# Mutating a minibinder against peptide methionine sulfoxide reductase MsrB

The target is peptide methionine sulfoxide reductase MsrB.

Target sequence: MGKLNKTEREWQRELSPEEYRITRQKGTEPAFTGQYWNTKQSGTYVCRCCGTELFSSISKYDSGCGWPSFYKPINTTAIEEHDDFSHGMVRTEIVCHHCDAHLGHVFEDGPQPTGLRYCVNSASLQLKTDEKNDEETYP

Starting binder, our first baseline: QSLAEKLIKRVEIMRKILYDELKEHEKLPQVKEQIKRFDKKVDEFFKAAKKGDEKELIKKYKEVSKLFLLYTL

Predicted structure:
Amino acid sequence: MGKLNKTEREWQRELSPEEYRITRQKGTEPAFTGQYWNTKQSGTYVCRCCGTELFSSISKYDSGCGWPSFYKPINTTAIEEHDDFSHGMVRTEIVCHHCDAHLGHVFEDGPQPTGLRYCVNSASLQLKTDEKNDEETYP
Amino acid sequence: QSLAEKLIKRVEIMRKILYDELKEHEKLPQVKEQIKRFDKKVDEFFKAAKKGDEKELIKKYKEVSKLFLLYTL
Repeated sequence: MGKLNKTEREWQRELSPEEYRITRQKGTEPAFTGQYWNTKQSGTYVCRCCGTELFSSISKYDSGCGWPSFYKPINTTAIEEHDDFSHGMVRTEIVCHHCDAHLGHVFEDGPQPTGLRYCVNSASLQLKTDEKNDEETYP
Repeated sequence: QSLAEKLIKRVEIMRKILYDELKEHEKLPQVKEQIKRFDKKVDEFFKAAKKGDEKELIKKYKEVSKLFLLYTL
């Protein structure tokens, strides 16, 4: 109810093969290879598939894991969580609320204030930089 | 199957999964450091297993598992 309604064929036409594998087929990009694992730019990370705002750069931190990591979502409704029993373990999958894009997983080993680590594939995100940051590059 | 045998098997599975995920990029300094840190914790776990100290074994298993979850997505 409020979900974006696209067919898998439509997604395949709009996404690169790797983006489709990760966001629609629950794949994982290799550690330290994605666009955003060490990005420091300010802005808003939106869903690569549907453009829904998911994370603020304010909550981004260096976890040492090799993927973009955030200690909270941008709001309480952007992210849905699902149990994941793969690899004989219980992990918590996170997906975009609007279009069900696979994002990654959330863990309880994160920093204050939340103690949470939202660990996300770069291929599931697009950074929308803050235009006000042009002032920070001025000498 | 004893607790120790179960945990040893799980650590060996974690090691295989992690190395399979990291091997294409094993020359990156960050990946080498992850492998080094993980190997150290695995060594500590197996030392606890040889001693037969169940409390210490569980403690070291949790430390291995924490790094495994941190280094996998």

Every structure here, and every verdict on whether binding rises, falls or holds, is computed rather than measured.

## Arg37 to Asp

The binder's Arg37, in helix 2, has no steady contact with the target. If Asp takes its place, is the complex more or less stable?

Prediction: Less stable, and the baseline stands. The mutant has no reliable docked position. Contacts cannot explain this, though reversing a charge may disturb the binder's own fold.

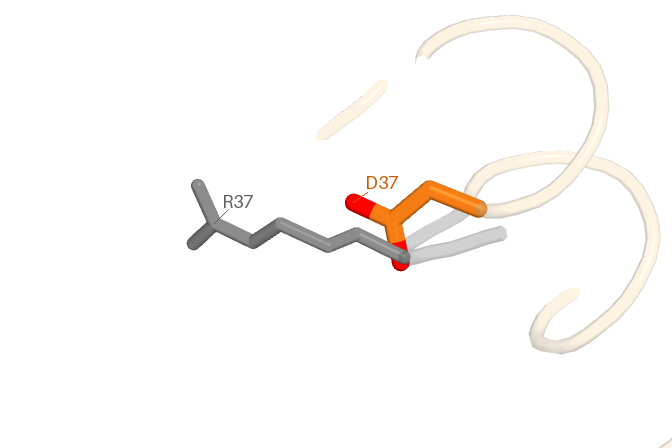
Arg37 to Asp, with the old side chain gray and the new one orange; target residues, blue in these close-ups, are too distant to appear here. Each close-up shows one of several predicted models, with close polar atoms joined by dashes; the text counts only contacts that most of the models share.

## Leu73 to Phe

Leu73, the binder's last residue, rests against the target's Thr28, Trp67, Gly104, Cys119 and Asn121, and its backbone hydrogen-bonds to Thr28. Suppose we introduce Phe. What happens to binding?

Prediction: Binding decreases, so Leu stays. No convincing complex emerges. Leucine is closely surrounded here, and a rigid aromatic ring probably does not fit the same space.

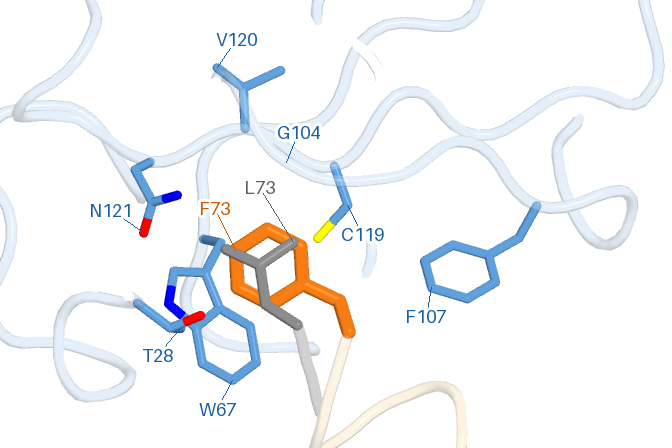
Leu73 to Phe, with the target's Thr28, Trp67, Gly104, Phe107, Cys119, Val120 and Asn121.

## Leu70 to Met

In the binder's helix 3, Leu70 lies against the target's Cys65 and Arg117. Is the Met mutant an improvement on the baseline?

Prediction: No, a step backward, and we keep Leu. The binder's placement becomes uncertain. Methionine is also hydrophobic, but its longer, more flexible chain may suit this spot poorly.

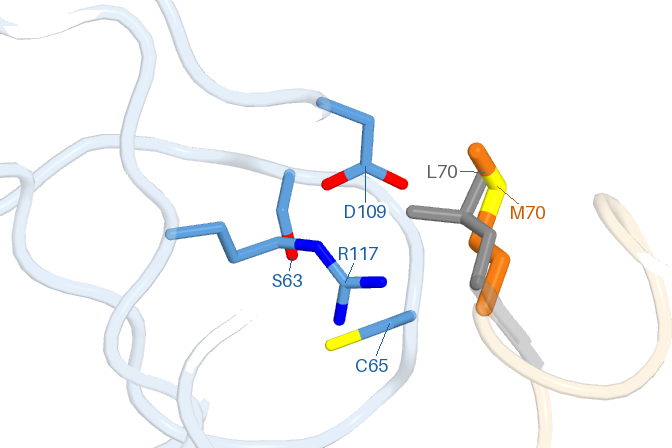
Leu70 to Met, beside the target's Ser63, Cys65, Asp109 and Arg117.

## His25 to Thr and Leu70 to Ala

His25, in the loop after the binder's first helix, touches the target's Pro30 and Thr33, while Leu70 meets Cys65 and Arg117. How do Thr at 25 and Ala at 70 together affect recognition?

Prediction: Recognition looks essentially the same, and neither mutation is kept. Thr25 holds on to Pro30, while Ala70 only grazes Cys65, Asp109 and Arg117.

Elsewhere, the binder's Glu21 gains a salt bridge to the target's Arg91, and Glu24 reaches Pro30. Leu73 moves its backbone hydrogen bond from Thr28 to His105 and leaves Asn121, and Gln34 loses its bond to the target's Cys65. Gains and losses may cancel, but we cannot separate the two mutations.

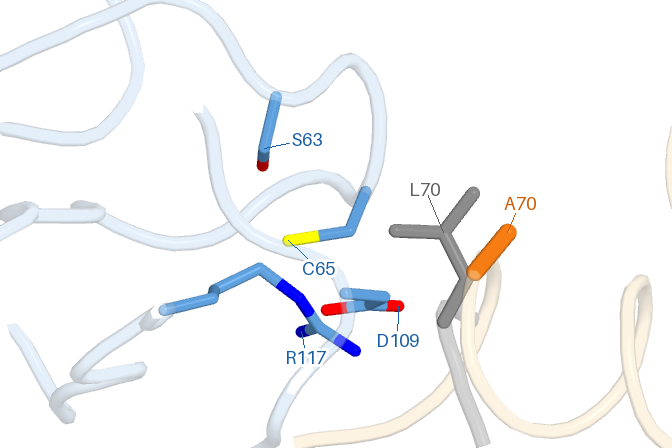
Leu70 to Ala, near the target's Ser63, Cys65, Asp109 and Arg117.

## Gln34 to Tyr

Gln34, in the binder's helix 2, leans on the target's Phe32 and hydrogen-bonds to the backbone of Gly64 and Cys65. Would Tyr make the complex more or less stable?

Prediction: Less stable, so Gln remains. The mutant finds no dependable fit. Glutamine's slim amide suits exposed backbone groups, and a bulky tyrosine probably cannot reproduce those bonds.

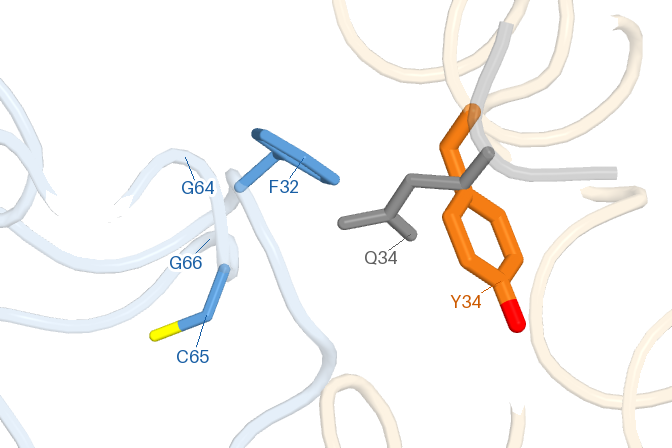
Gln34 to Tyr, with the target's Phe32, Gly64, Cys65 and Gly66.

## Glu21 to Gln

In the baseline, Glu21 of the binder's helix 1 makes no lasting target contact. Say we put in Gln. What does binding do?

Prediction: Binding increases, and this mutant becomes the baseline. Gln21 just brushes the target's Trp67. So light a contact explains little, but a neutral amide may be easier than a charged carboxylate to shield from water beside that ring.

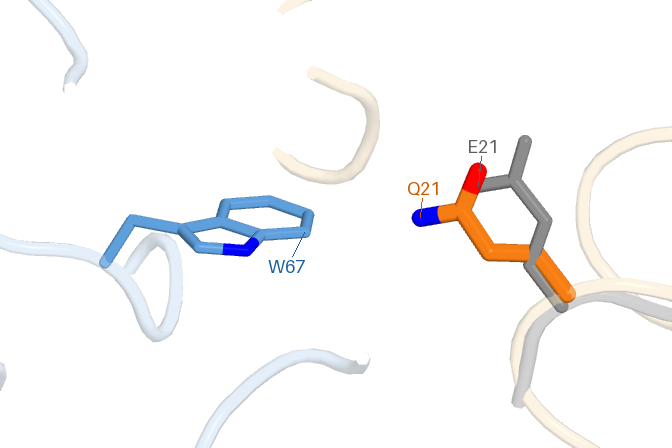
Glu21 to Gln, next to the target's Trp67.

## Gln21 to Tyr

The binder's Gln21 only skims the target's Trp67. Does Tyr here improve on the baseline?

Prediction: No, it is a step back, and Gln stays. Tyr21 does settle against Trp67, and the backbone of the binder's Leu73 gains a hydrogen bond to the target's Arg91. The large ring may nudge the binder into a less favorable position, so added contact need not mean a better design.

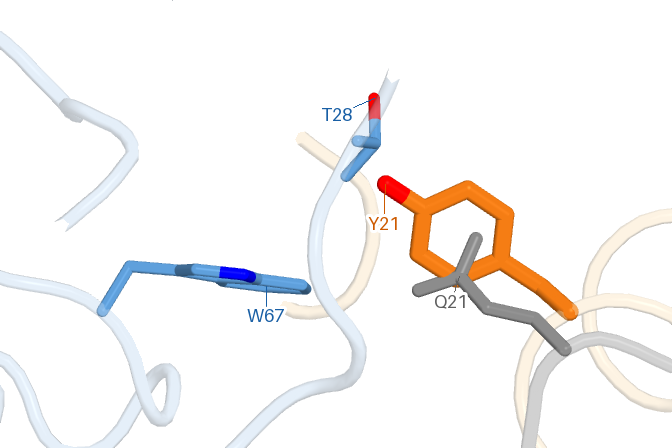
Gln21 to Tyr, with the target's Thr28 and Trp67.

## Ile13 to Glu

Ile13, also in the binder's helix 1, has no regular partner on the target. What effect does Glu have on recognition?

Prediction: Recognition improves, and Glu13 joins the baseline. It has no steady target contact either, so the interface offers no explanation. If this position faces water, a charged, helix-friendly residue may suit it better than isoleucine.

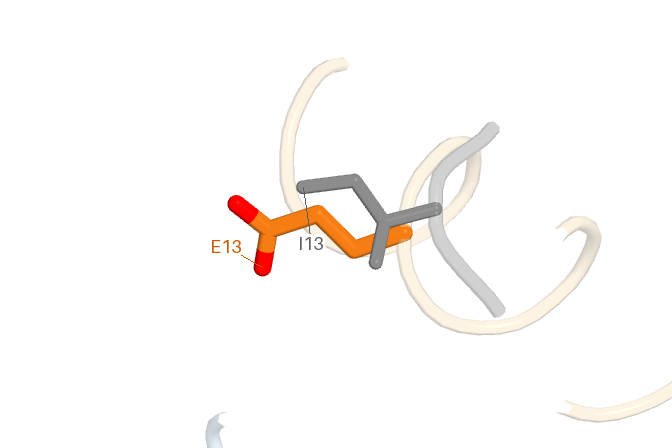
Ile13 to Glu, with no target residue near enough to draw.

## Tyr71 to Gln

Tyr71, in the binder's helix 3, lightly touches the target's Gly64 and Trp67. With Gln instead, does the complex gain or lose stability?

Prediction: It is far less stable, so we keep Tyr. No trustworthy binding arrangement remains. Such faint contacts hardly account for the loss; perhaps the ring also braces the binder's own helices.

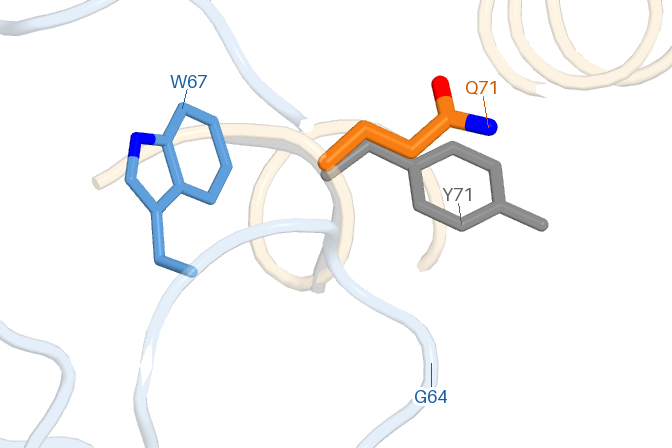
Tyr71 to Gln, near the target's Gly64 and Trp67.

## Glu24 to Arg

The binder's loop residue Glu24 has no consistent contact with the target. Suppose it becomes Arg. What happens to binding?

Prediction: Binding decreases sharply, and the baseline holds. The mutant cannot be placed on the target with confidence. No lost contact explains this, but a long, positive side chain may upset the loop or the local balance of charge.

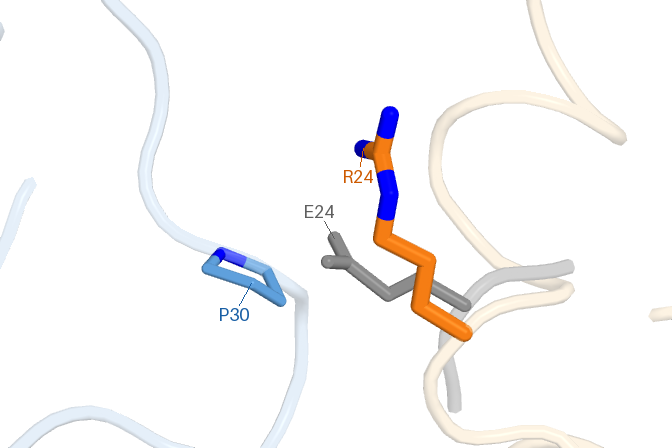
Glu24 to Arg, beside the target's Pro30.

## Leu69 to Gly

Leu69, in the binder's helix 3, presses on the target's Phe107, and its backbone hydrogen-bonds to Arg117. Is the Gly mutant an improvement?

Prediction: No, a large step backward, and Leu is retained. There is no credible docked structure. Glycine removes the hydrophobic side chain and tends to loosen helices, so both the packing and the backbone bond are likely to suffer.

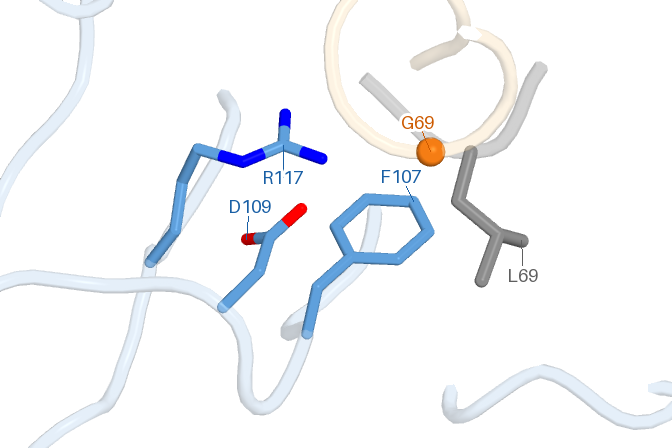
Leu69 to Gly, with the target's Phe107, Asp109 and Arg117.

## His25 to Ile

The binder's His25 still sits against the target's Pro30 and Thr33. How does Ile alter recognition?

Prediction: Recognition is about the same, so His stays in the baseline. Ile25 keeps Pro30 and trades Thr33 for Ala31. The exchange looks even, suggesting that histidine's polar ring is dispensable here.

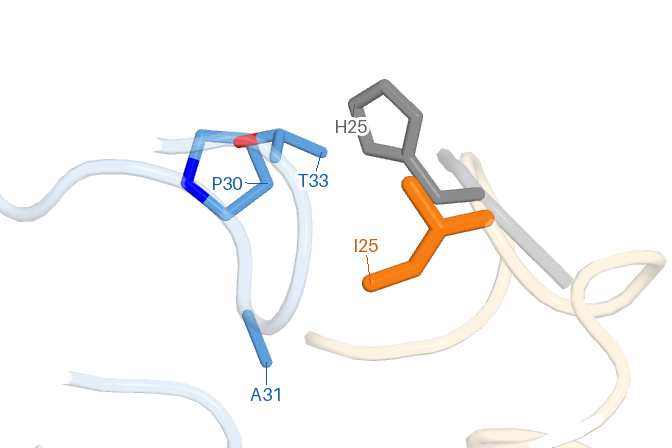
His25 to Ile, with the target's Pro30, Ala31 and Thr33.

## His25 to Val

Take the same binder residue, His25, on the target's Pro30 and Thr33. Would Val leave the complex more or less stable?

Prediction: More stable, and Val25 is carried forward. It makes only glancing contact with Pro30, Ala31 and Thr33, so extra packing is not the explanation. One carbon smaller than isoleucine, valine may let the two loops approach more comfortably.

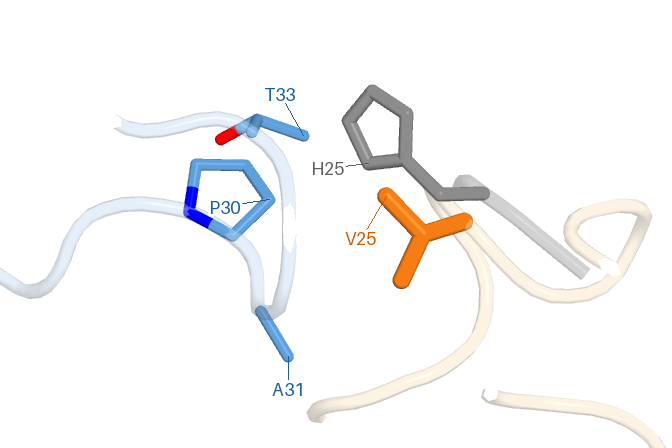
His25 to Val, with the target's Pro30, Ala31 and Thr33.

## Leu69 to Asn

The binder's Leu69 contacts the target's Phe107 and bonds to Arg117 through its backbone. If we introduce Asn, what becomes of binding?

Prediction: Binding decreases, and Leu stays. Asn69 preserves both interactions, and the binder's Met14 even reaches the target's Met89. Still, a polar amide is probably a poorer partner for a phenyl ring. Together with the glycine mutant, this suggests a need for hydrophobic bulk.

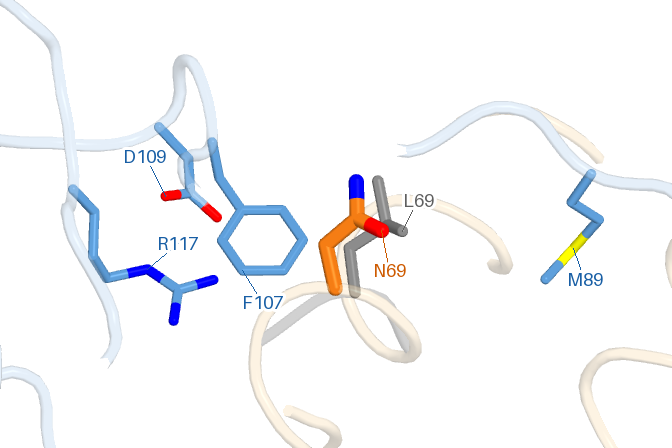
Leu69 to Asn, among the target's Met89, Phe107, Asp109 and Arg117.

## Leu22 to Lys and Ser65 to Glu

The binder's Leu22, in helix 1, grazes the target's Ala31, while its Ser65, in helix 3, has no steady contact. Do Lys at 22 and Glu at 65 together improve on the baseline?

Prediction: Yes, an improvement, and both are kept. Lys22 brushes the target's Ala31, Cys65 and Trp67, and Glu65 brushes Met89. The binder's Phe68 gains contact with His87 and Leu69 with Arg91, while Leu70 leaves the target's Cys65. A small shift that seats helix 3 better could be responsible, but neither mutation can be credited alone.

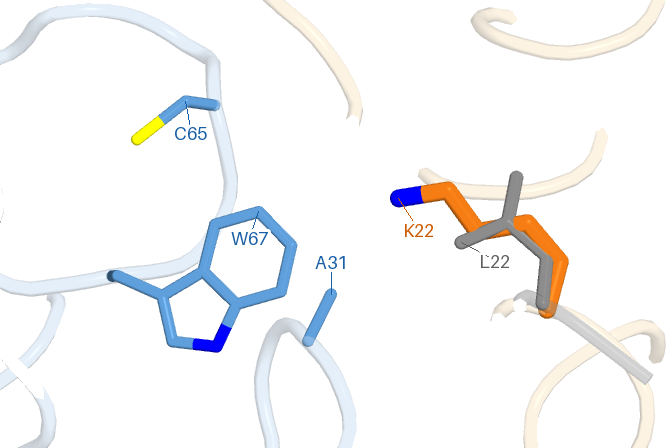
Leu22 to Lys, with the target's Ala31, Cys65 and Trp67.

## Leu70 to Lys

The binder's Leu70 now rests on the target's Arg117. What does Lys do to recognition?

Prediction: Recognition suffers badly, so we keep Leu. Lys70 barely reaches the target's Cys65, Asp109 and Arg117. The binder's Gln34 loses its contact with Phe32 and its bond to Cys65, and Arg10 loses its bond to the backbone of His87.

New contacts from the binder's Glu13 to His87, Met14 to Met89 and Glu24 to Pro30 do not compensate. Lysine is long, like methionine, and its positive charge beside Arg117 probably adds to the trouble.

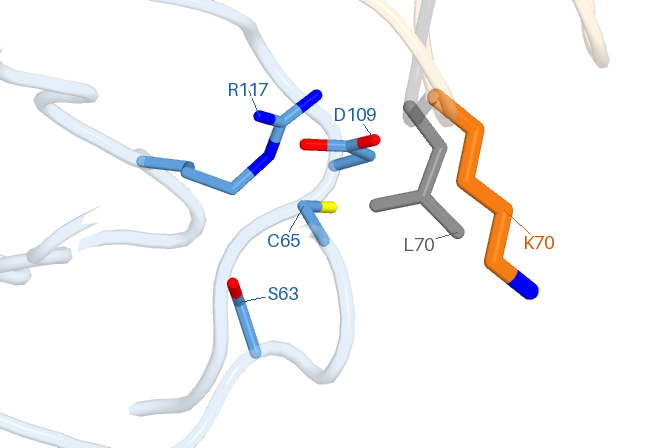
Leu70 to Lys, near the target's Ser63, Cys65, Asp109 and Arg117.

## Val25 to Tyr

In the current baseline, the binder's Val25 sits on the target's Pro30. Would Tyr make the complex more or less stable?

Prediction: Less stable, and Val remains. Tyr25 covers both Pro30 and Thr33, but the binder's Phe68 loses touch with the target's His87. A large ring here may tilt the binder at the expense of packing elsewhere.

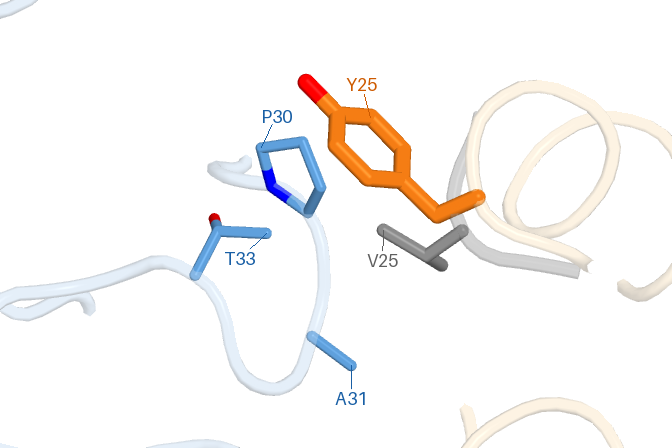
Val25 to Tyr, with the target's Pro30, Ala31 and Thr33.

## What this target wants from a binder

The best design carries Ile13 to Glu, Glu21 to Gln, Leu22 to Lys, His25 to Val and Ser65 to Glu. It is predicted to be far better than the starting binder, with a confidently modelled interface.

Final sequence: QSLAEKLIKRVEEMRKILYDQKKEVEKLPQVKEQIKRFDKKVDEFFKAAKKGDEKELIKKYKEVEKLFLLYTL

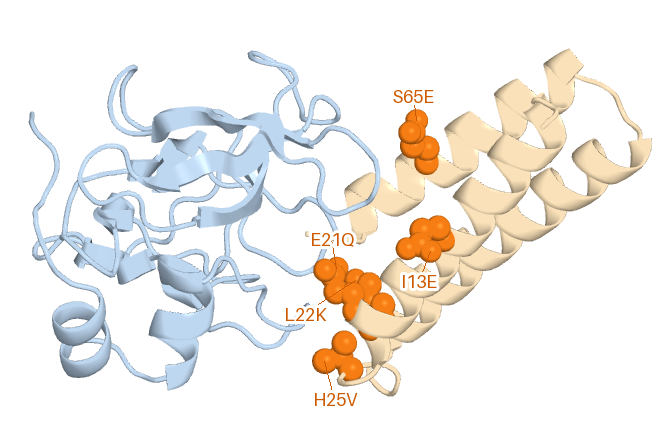
The whole final complex, with the target pale blue, the binder pale orange and the side chains that differ from the start as orange spheres.

The predictions favor a hydrophobic anchor at the binder's C-terminal end. Phe68 meets the target's His87 and Met89, Leu69 meets Met89, Arg91 and Phe107, and Leu70 meets Arg117. Leu73 nestles among Thr28, Trp67, Gly104 and Cys119, and backbone hydrogen bonds from Leu69 to Arg117 and Leu73 to Thr28 secure the segment. Nothing tried beats leucine at 69, 70 or 73, and Tyr71 is worth keeping.

A second patch centers on the target's Phe32, which the binder's Gln30, Val31 and Gln34 surround. Position 34 appears to need an amide that can bond to the target's backbone at Gly64 and Cys65. Near the target's His87, the binder's Ile17 supplies packing, while Arg10 bonds to the backbone and touches Gly88.

Around these anchors, the predictions favor a small hydrophobic residue at binder position 25, neutral Gln at 21, Glu at 13, and Lys22 paired with Glu65. They argue against aromatic replacements at 21, 25, 34 and 73, Gly or a polar residue at 69, and long, flexible side chains at 70. They also disfavor reversing the charge of Glu24 or Arg37, even though neither steadily touches the target.